Fitting a nanobody to a bacterial peptidase A2 domain

The chemical problem at this site is that greasy and charged groups sit side by side. The target, a bacterial peptidase A2 domain-containing protein, presents strands on which aromatic and aliphatic residues lie next to carboxylates, with loops and a helix alongside. A binder has to cover nonpolar surface while leaving those acids either solvated or paired.

Target sequence: MPNITTFSTGAPYIYLSIFVAADNNTLHEFDAIFDTGAPRTEFSDTALQYAGFLSATKPVILKNGLQTQKYGKIILPQIQVCGHSIGNLEVFVSHFEKSWGIDALIGLDFLRQFKVEIDYSKGCITSDTLPFVTK

Starting nanobody (VHH): QVQLVESGGGLVQAGGSLRLSCAASGSVDSIKEMGWYRQAPGKQRELVAAIKRYRPEKYGDFVKGRFTISRGNAKNTVYLQMNSLSVEDTAVYYCAAGLRFRSPSDPGYWGQGTQVTVSS

A model of the two together, with the target as the first chain:
Amino acid sequence: MPNITTFSTGAPYIYLSIFVAADNNTLHEFDAIFDTGAPRTEFSDTALQYAGFLSATKPVILKNGLQTQKYGKIILPQIQVCGHSIGNLEVFVSHFEKSWGIDALIGLDFLRQFKVEIDYSKGCITSDTLPFVTK
Amino acid sequence: QVQLVESGGGLVQAGGSLRLSCAASGSVDSIKEMGWYRQAPGKQRELVAAIKRYRPEKYGDFVKGRFTISRGNAKNTVYLQMNSLSVEDTAVYYCAAGLRFRSPSDPGYWGQGTQVTVSS
């Protein structure tokens, strides 16, 4: 069954609320960008630390030439994006500029799991699980 | 340190309209989200409407298109336009401002509330 997620059509990016489950099944809301240009999902180190998913650790600079600094990877036990719950998602941890006003980028590693339709006339994303293929 | 001041509450006949205002002051640069909650006697506080930059407005299910949240020209002011009011809308309406996640562990800032009373 497809899920429908609304977004503000006037914004410079597609901004979403996403949710990460805490140990007691409490959901923490993170602000994210729906980003088809990102190959991997990334989370802000400060947002993860504030929400208790990352111990205070010093950043390790990843040498990627002209690219932004990345600190490493973490597995999130349960995340909800576009109404879909995903268990044990591996995400990159990066330092986000405070001025970005976001906590995460939702990339193609998540998006390729679904049939995704973006409709700016309605301001919504329709996302549906890919069909189970059995011969 | 964020202070929120509500105004615009009062007595109104059923079917009528009210416009609530909320002005934030203090450390307002840290506010990511503003909104309205309400609490009727004997009930839990419930979301009425919320507005966050770059996101569709959120509304409680009971709103059913009757209320509209908006941002004022001043970046620290939000309004709640309430139309087609019924007796069931009688409650104290609280302005809220969020600095972080809107979870039970990080509730943000609250105003003192403004009474809305809808008479039949």

All structures and binding outcomes here come from computation, not measurement. Numbering runs sequentially along each chain rather than by an antibody scheme, and residues belong to the binder unless marked as the target's.

In the starting model, Lys32 of CDR1 forms a salt bridge with target Asp31. CDR2 meets the strands and an adjoining loop through Lys52, Tyr54, Arg55 and Pro56, while Phe101 of CDR3 rests on target Phe30, Tyr50 and Ala51. Each variant is built on and compared with the incumbent, the best design so far.

1. Arg55Ile and Arg102Thr remove a positive charge from each of CDR2 and CDR3. Arg55 lies along target Tyr15, Leu16 and Ser17, hydrogen bonds to that serine and the leucine backbone, and pairs with target Glu29 and Asp31. Arg102 only grazes target Glu29. The predicted effect is negative, and no reliable pose emerges. Losing Arg55's polar contacts without adequate replacement is a plausible cause, though Arg102Thr may contribute.

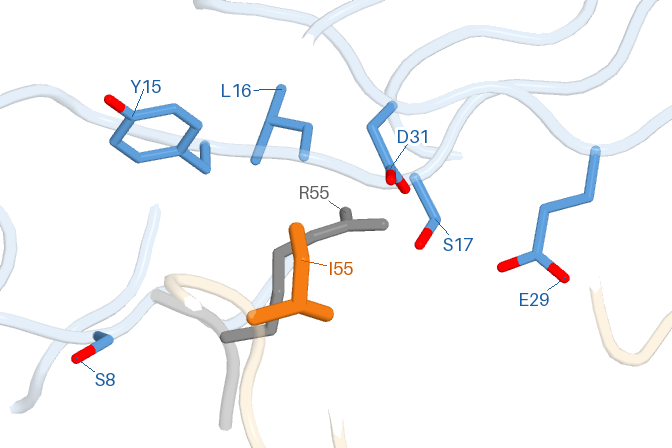
Arg55Ile beside target Tyr15, Leu16, Ser17, Glu29 and Asp31, with the old side chain gray, the new one orange and target residues blue. Throughout, dashed lines are the polar contacts of just the one model drawn; the description keeps to bonds found in a majority of the models.

2. Pro56Leu and Lys58Ser both fall in CDR2, where Pro56 sits against target Thr6, Phe7 and Ser8, and Lys58 brushes target Glu29. The calculation strongly disfavors the pair and cannot place the binder with confidence. Proline restricts the backbone as well as filling space, so leucine may disturb both loop shape and fit.

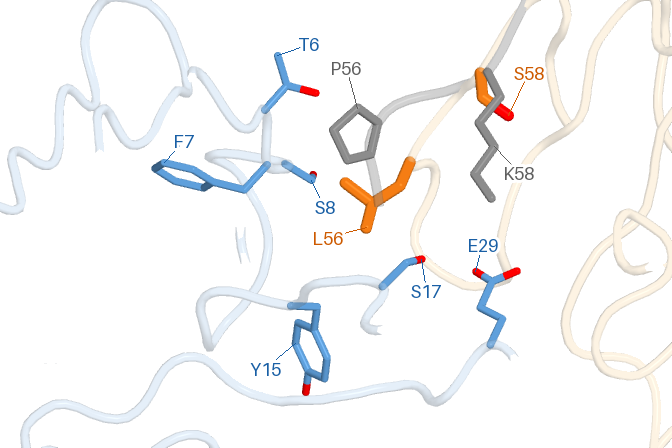
Pro56Leu and Lys58Ser with target Thr6, Phe7, Ser8 and Glu29.

3. Pro56Ala puts a small residue at the same contact with target Thr6 to Ser8, while Ser103Asn changes a CDR3 residue that just reaches target Leu27. This variant underperforms badly in silico, leaving its docking uncertain. Alanine is unlikely to crowd anything, so if position 56 is responsible, the missing ring is the likelier reason.

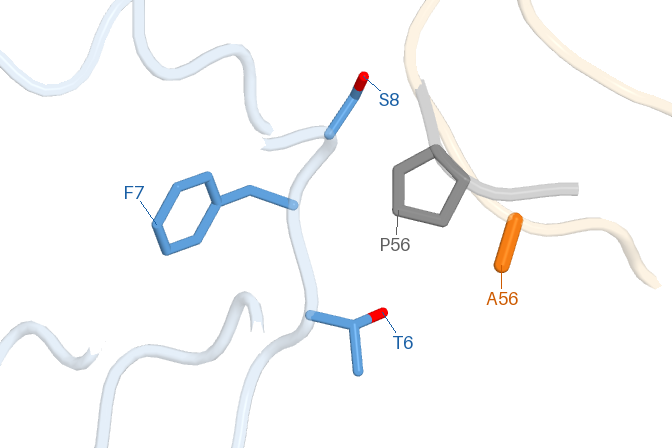
Pro56Ala next to target Thr6, Phe7 and Ser8.

4. Pro56Asn offers target Thr6 to Ser8 a polar amide, and Arg100Trp replaces a CDR3 arginine in marginal contact with target Tyr50. The combination is disfavored by the calculation, with no dependable structure to inspect. Large, small and polar replacements have now all lost ground, which suggests that Pro56 matters, although each comes with a second mutation.

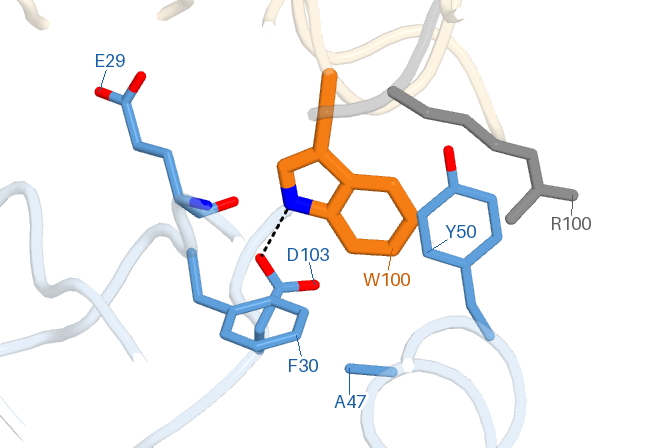
Arg100Trp among target Glu29, Phe30, Ala47, Tyr50 and Asp103.

5. Lys52Leu removes the amine that pairs with target Glu29 and Asp31. Tyr54Phe takes the hydroxyl off a ring lying on target Ala11, Pro12 and Tyr15. Together they have a negative predicted effect, and the binding mode is unresolved. Leucine cannot form salt bridges, which may be the cost, but a role for the hydroxyl cannot be excluded.

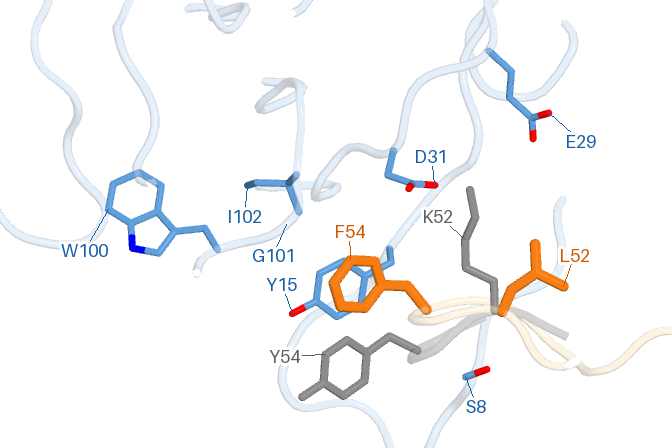
Lys52Leu and Tyr54Phe with target Ser8, Tyr15, Glu29 and Asp31.

6. Tyr54Ile, on its own, swaps the ring covering target Ala11, Pro12 and Tyr15 for a branched aliphatic group. The predicted effect is strongly negative, and this time it belongs to a single mutation. Without a trustworthy pose the reason is an inference, but proline and tyrosine surfaces often pack well against a flat aromatic face, which isoleucine lacks.

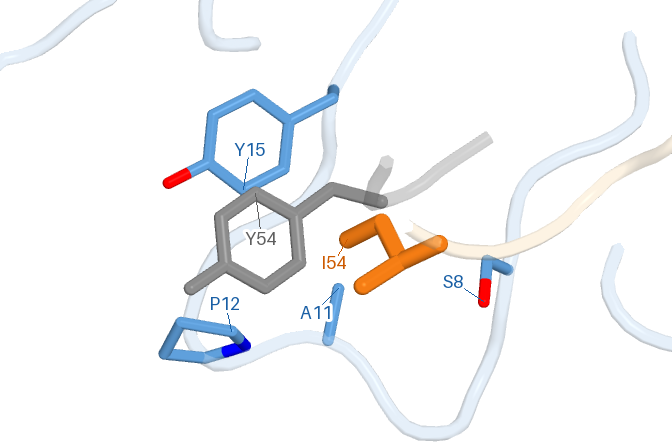
Tyr54Ile beside target Ser8, Ala11, Pro12 and Tyr15.

7. Ser105Pro alters a CDR3 residue that makes no lasting contact with the target. The variant underperforms in silico and yields no convincing complex. Contacts do not explain this, though proline may restrict a backbone conformation that the loop needs.

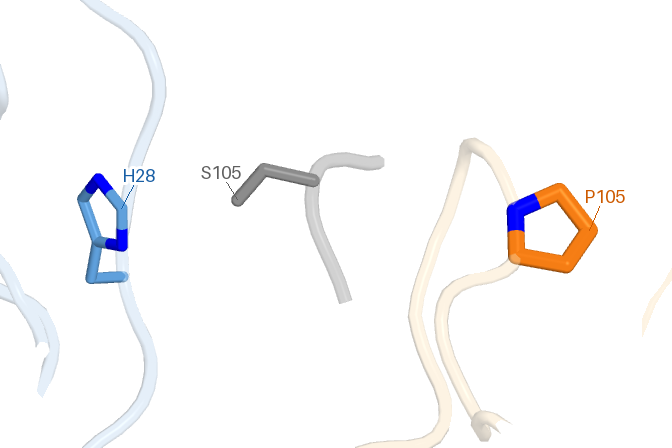
Ser105Pro shown with target His28.

8. Arg100Met replaces the arginine that skims target Tyr50 with a flexible, uncharged side chain. The predicted effect is about neutral, so the starting design remains the incumbent. The pose shifts, with Met100 settling on target Gly101, Tyr54 reaching target Ser8, Leu99 meeting target Ser99 and Arg102 meeting target Ala47. The new arrangement appears to be an alternative of similar quality, a reminder that added contacts need not mean a better design.

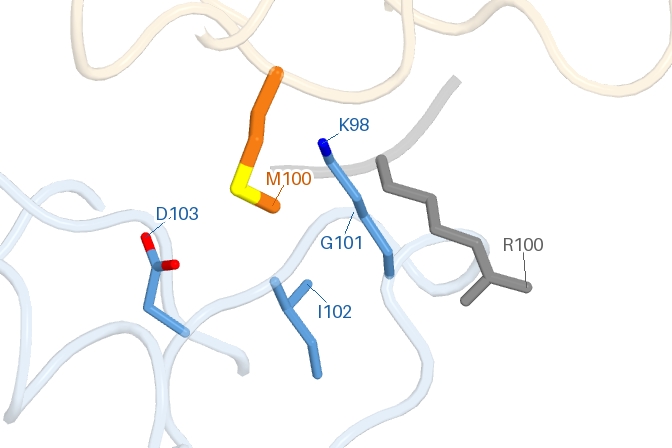
Arg100Met near target Lys98, Gly101, Ile102 and Asp103.

9. Tyr54Leu and Phe101Ile turn two aromatic residues aliphatic. The first covers target Ala11, Pro12 and Tyr15, and the second target Phe30, Tyr50 and Ala51. The calculation disfavors the variant and leaves its placement in doubt. That fits a preference for a ring at position 54, although the share due to Phe101Ile is unknown.

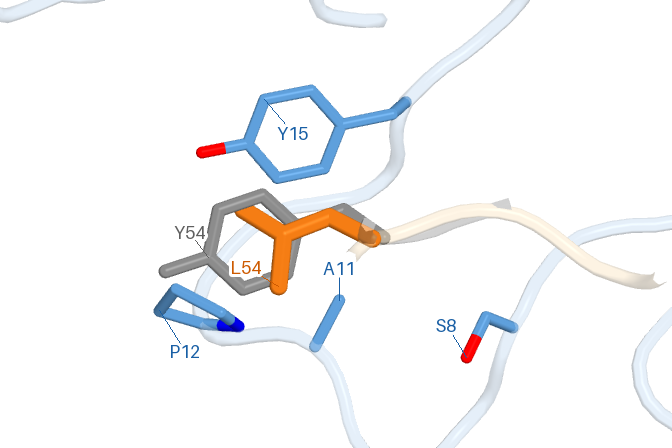
Tyr54Leu with target Ser8, Ala11, Pro12 and Tyr15.

10. Arg55Phe puts a neutral ring in place of the arginine that runs along target Tyr15 to Ser17 and pairs with target Glu29 and Asp31. It outperforms the start in silico and becomes the incumbent. Phe55 packs against target Tyr15, Leu16 and Asp31, without arginine's hydrogen bonds or salt bridges. A broad, rigid ring probably covers this strand surface at a lower cost in desolvation and flexibility. The earlier isoleucine variant hints that hydrophobicity alone is not enough.

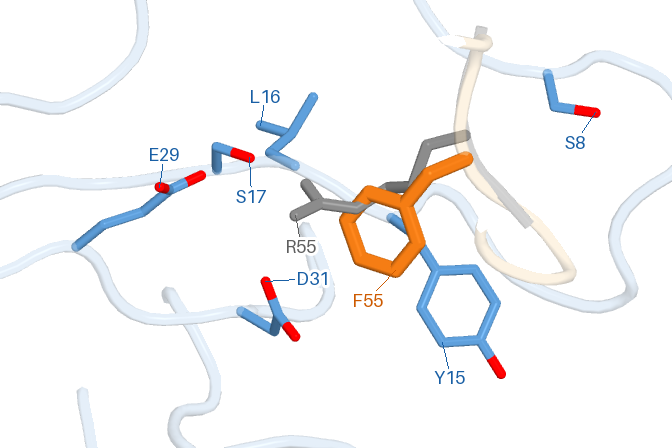
Arg55Phe beside target Tyr15, Leu16, Ser17, Glu29 and Asp31.

11. Tyr54Asn and Phe55Val shrink the neighboring CDR2 rings, which between them cover target Ala11, Pro12, Tyr15, Leu16 and Asp31. The variant is heavily disfavored by the calculation, and no credible pose results. Short side chains presumably cannot span the same surface.

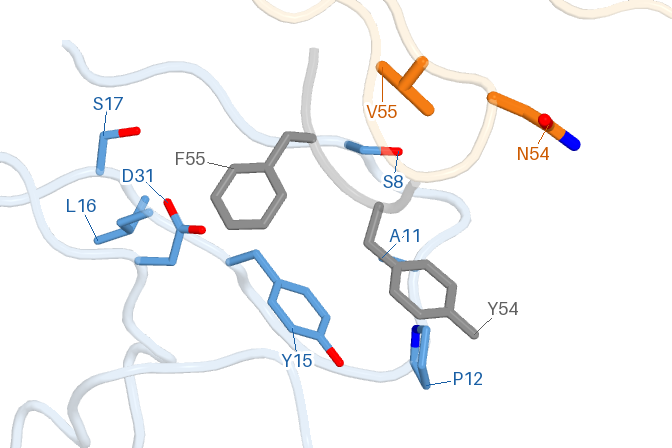
Tyr54Asn and Phe55Val with target Ala11, Pro12, Tyr15, Leu16 and Asp31.

12. Lys52Thr and Tyr54Ser introduce small hydroxyl side chains. In the incumbent, Lys52 lies against target Asp31 and forms a salt bridge with it, while Tyr54 still covers target Ala11, Pro12 and Tyr15. A large negative effect is predicted, with no settled geometry. Giving up a charge pair and an aromatic contact together is the likely explanation.

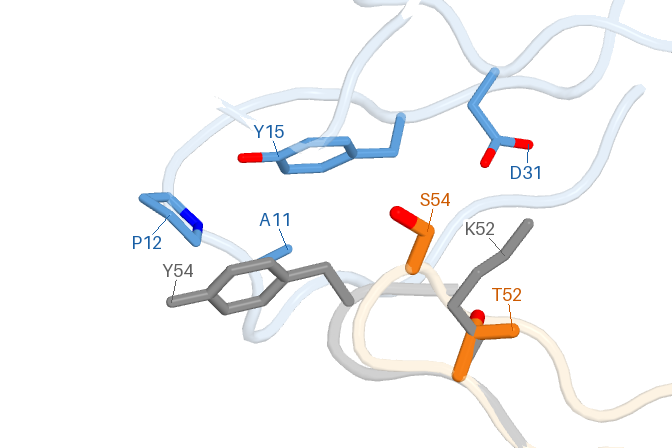
Lys52Thr and Tyr54Ser near target Ala11, Pro12, Tyr15 and Asp31.

13. Phe101Tyr and Ser103Pro change CDR3, where neither old residue holds a steady target contact in the current incumbent. The predicted effect is positive, and both mutations are carried forward. Tyr101 nestles against target Phe30, Thr46, Ala47, Tyr50 and Asp103, with a hydrogen bond to that aspartate and a backbone hydrogen bond to target Tyr50. Pro103 lightly touches the same tyrosine, and Pro56 regains contact with target Ser8. Proline may stiffen the loop so that the ring seats against the helix, but the two contributions are not separated here.

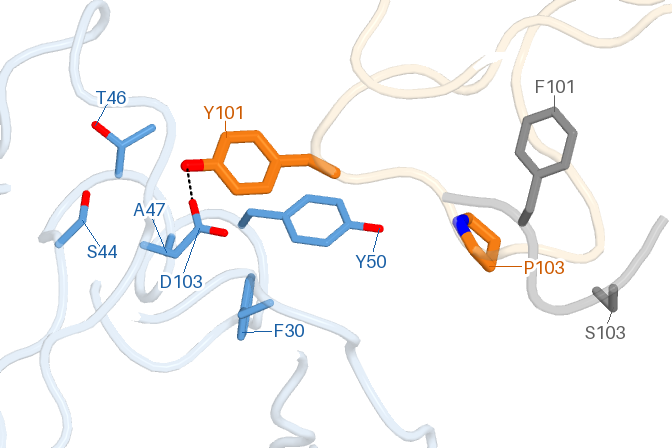
Phe101Tyr and Ser103Pro with target Phe30, Thr46, Ala47, Tyr50 and Asp103.

14. Pro104Val replaces the next CDR3 residue, which has no persistent partner on the target. The calculation finds little to choose between the designs, and the incumbent stays. Val104 packs against target Phe19 and Leu27. Meanwhile Arg100 loses a salt bridge to target Asp31 and moves its hydrogen bond from the backbone of target Gly101 to that of target Ile102. The gains and losses may simply cancel.

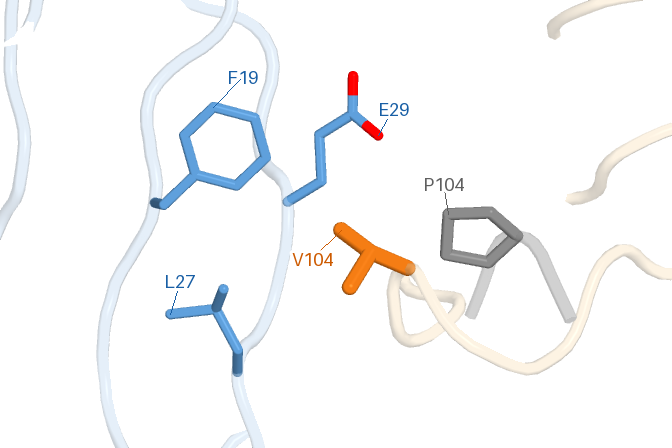
Pro104Val beside target Phe19, Leu27 and Glu29.

15. Tyr101Phe removes the hydroxyl from the residue that lies on the target helix and hydrogen bonds to target Asp103, while Pro104Ile replaces the proline with no steady contact. This pair is favored by the calculation and becomes the incumbent. Phe101 keeps target Phe30, Ala47 and Tyr50, but Ile104 finds no stable partner. Lys32 gains a hydrogen bond to the backbone of target Gly101, and Pro103 meets target Glu29. Arg100 leaves target Asp31 and Gly101 and hydrogen bonds to target Thr46. The hydroxyl seems dispensable, and the benefit may come indirectly from a rearranged loop.

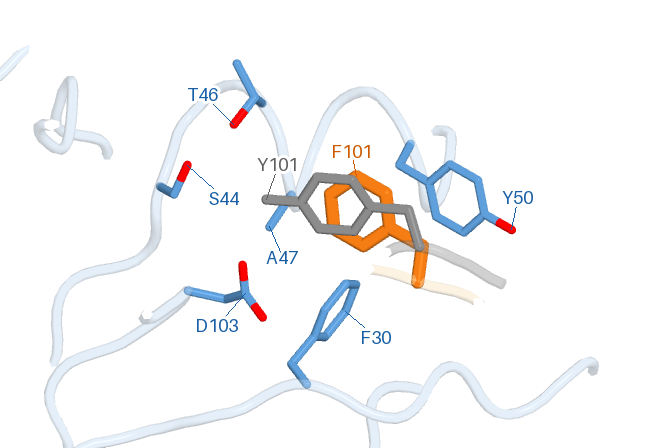
Tyr101Phe among target Phe30, Thr46, Ala47, Tyr50 and Asp103.

16. Phe55Leu and Pro103Leu replace the ring on target Tyr15, Leu16 and Asp31 and the proline on target Glu29. The variant underperforms in silico, so neither mutation is kept. Leu55 contacts target Tyr15, Leu16 and Ser17, and Leu103 stays on target Glu29. Lys52 and Lys58 gain salt bridges to that glutamate and Phe101 reaches target Thr46, while Pro56 loses target Ser8. The contacts alone do not account for the decline, which may reflect the loss of a flat ring, of loop stiffness, or of both.

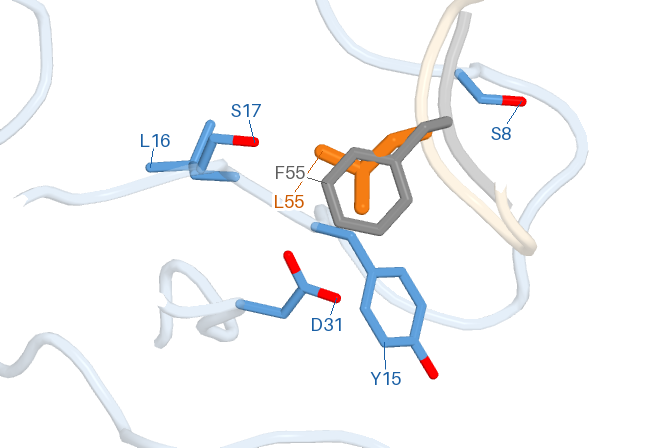
Phe55Leu with target Ser8, Tyr15, Leu16, Ser17 and Asp31.

The best design overall is variant 15, which carries Arg55Phe, Ser103Pro and Pro104Ile, with position 101 back at phenylalanine. It far outperforms the start in silico, and its interface is predicted with confidence.

Final sequence: QVQLVESGGGLVQAGGSLRLSCAASGSVDSIKEMGWYRQAPGKQRELVAAIKRYFPEKYGDFVKGRFTISRGNAKNTVYLQMNSLSVEDTAVYYCAAGLRFRPISDPGYWGQGTQVTVSS

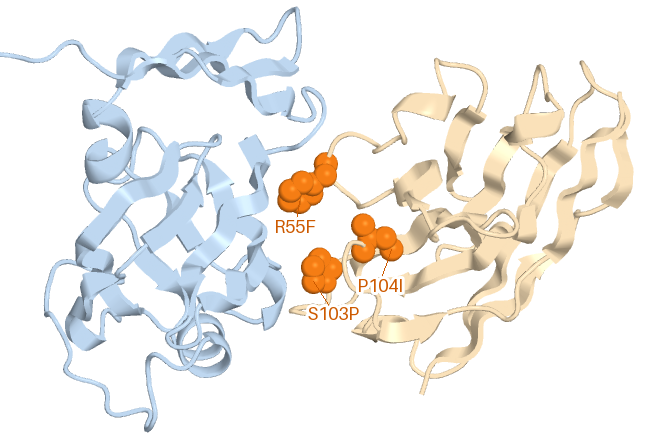
The whole final complex, with the target pale blue, the binder pale orange and side chains that differ from the start as orange spheres.

What the predictions favor on this target is a CDR2 with two adjacent aromatic residues followed by proline. Tyr54 covers target Ala11, Pro12 and Tyr15, Phe55 covers target Tyr15, Leu16 and Asp31, and Pro56 fits against target Thr6 to Ser8. Single mutations support the choices at 54 and 55, whereas the case for Pro56 rests on paired changes. Around this patch, the model uses long basic side chains to satisfy the acids, with Lys32 and Lys52 on target Asp31 and Arg100 on target Asp103, although methionine is tolerated at 100 in the starting background.

In CDR3, the predictions favor an aromatic residue at 101 against target Phe30, Ala47 and Tyr50, accompanied by Pro103 and Ile104, which may act mainly through loop shape. They argue against aliphatic or small polar residues at 54 and 55, against replacing Pro56, and against proline at 105. Removing the charge at 52 also looks risky, though it is only tested alongside changes at 54.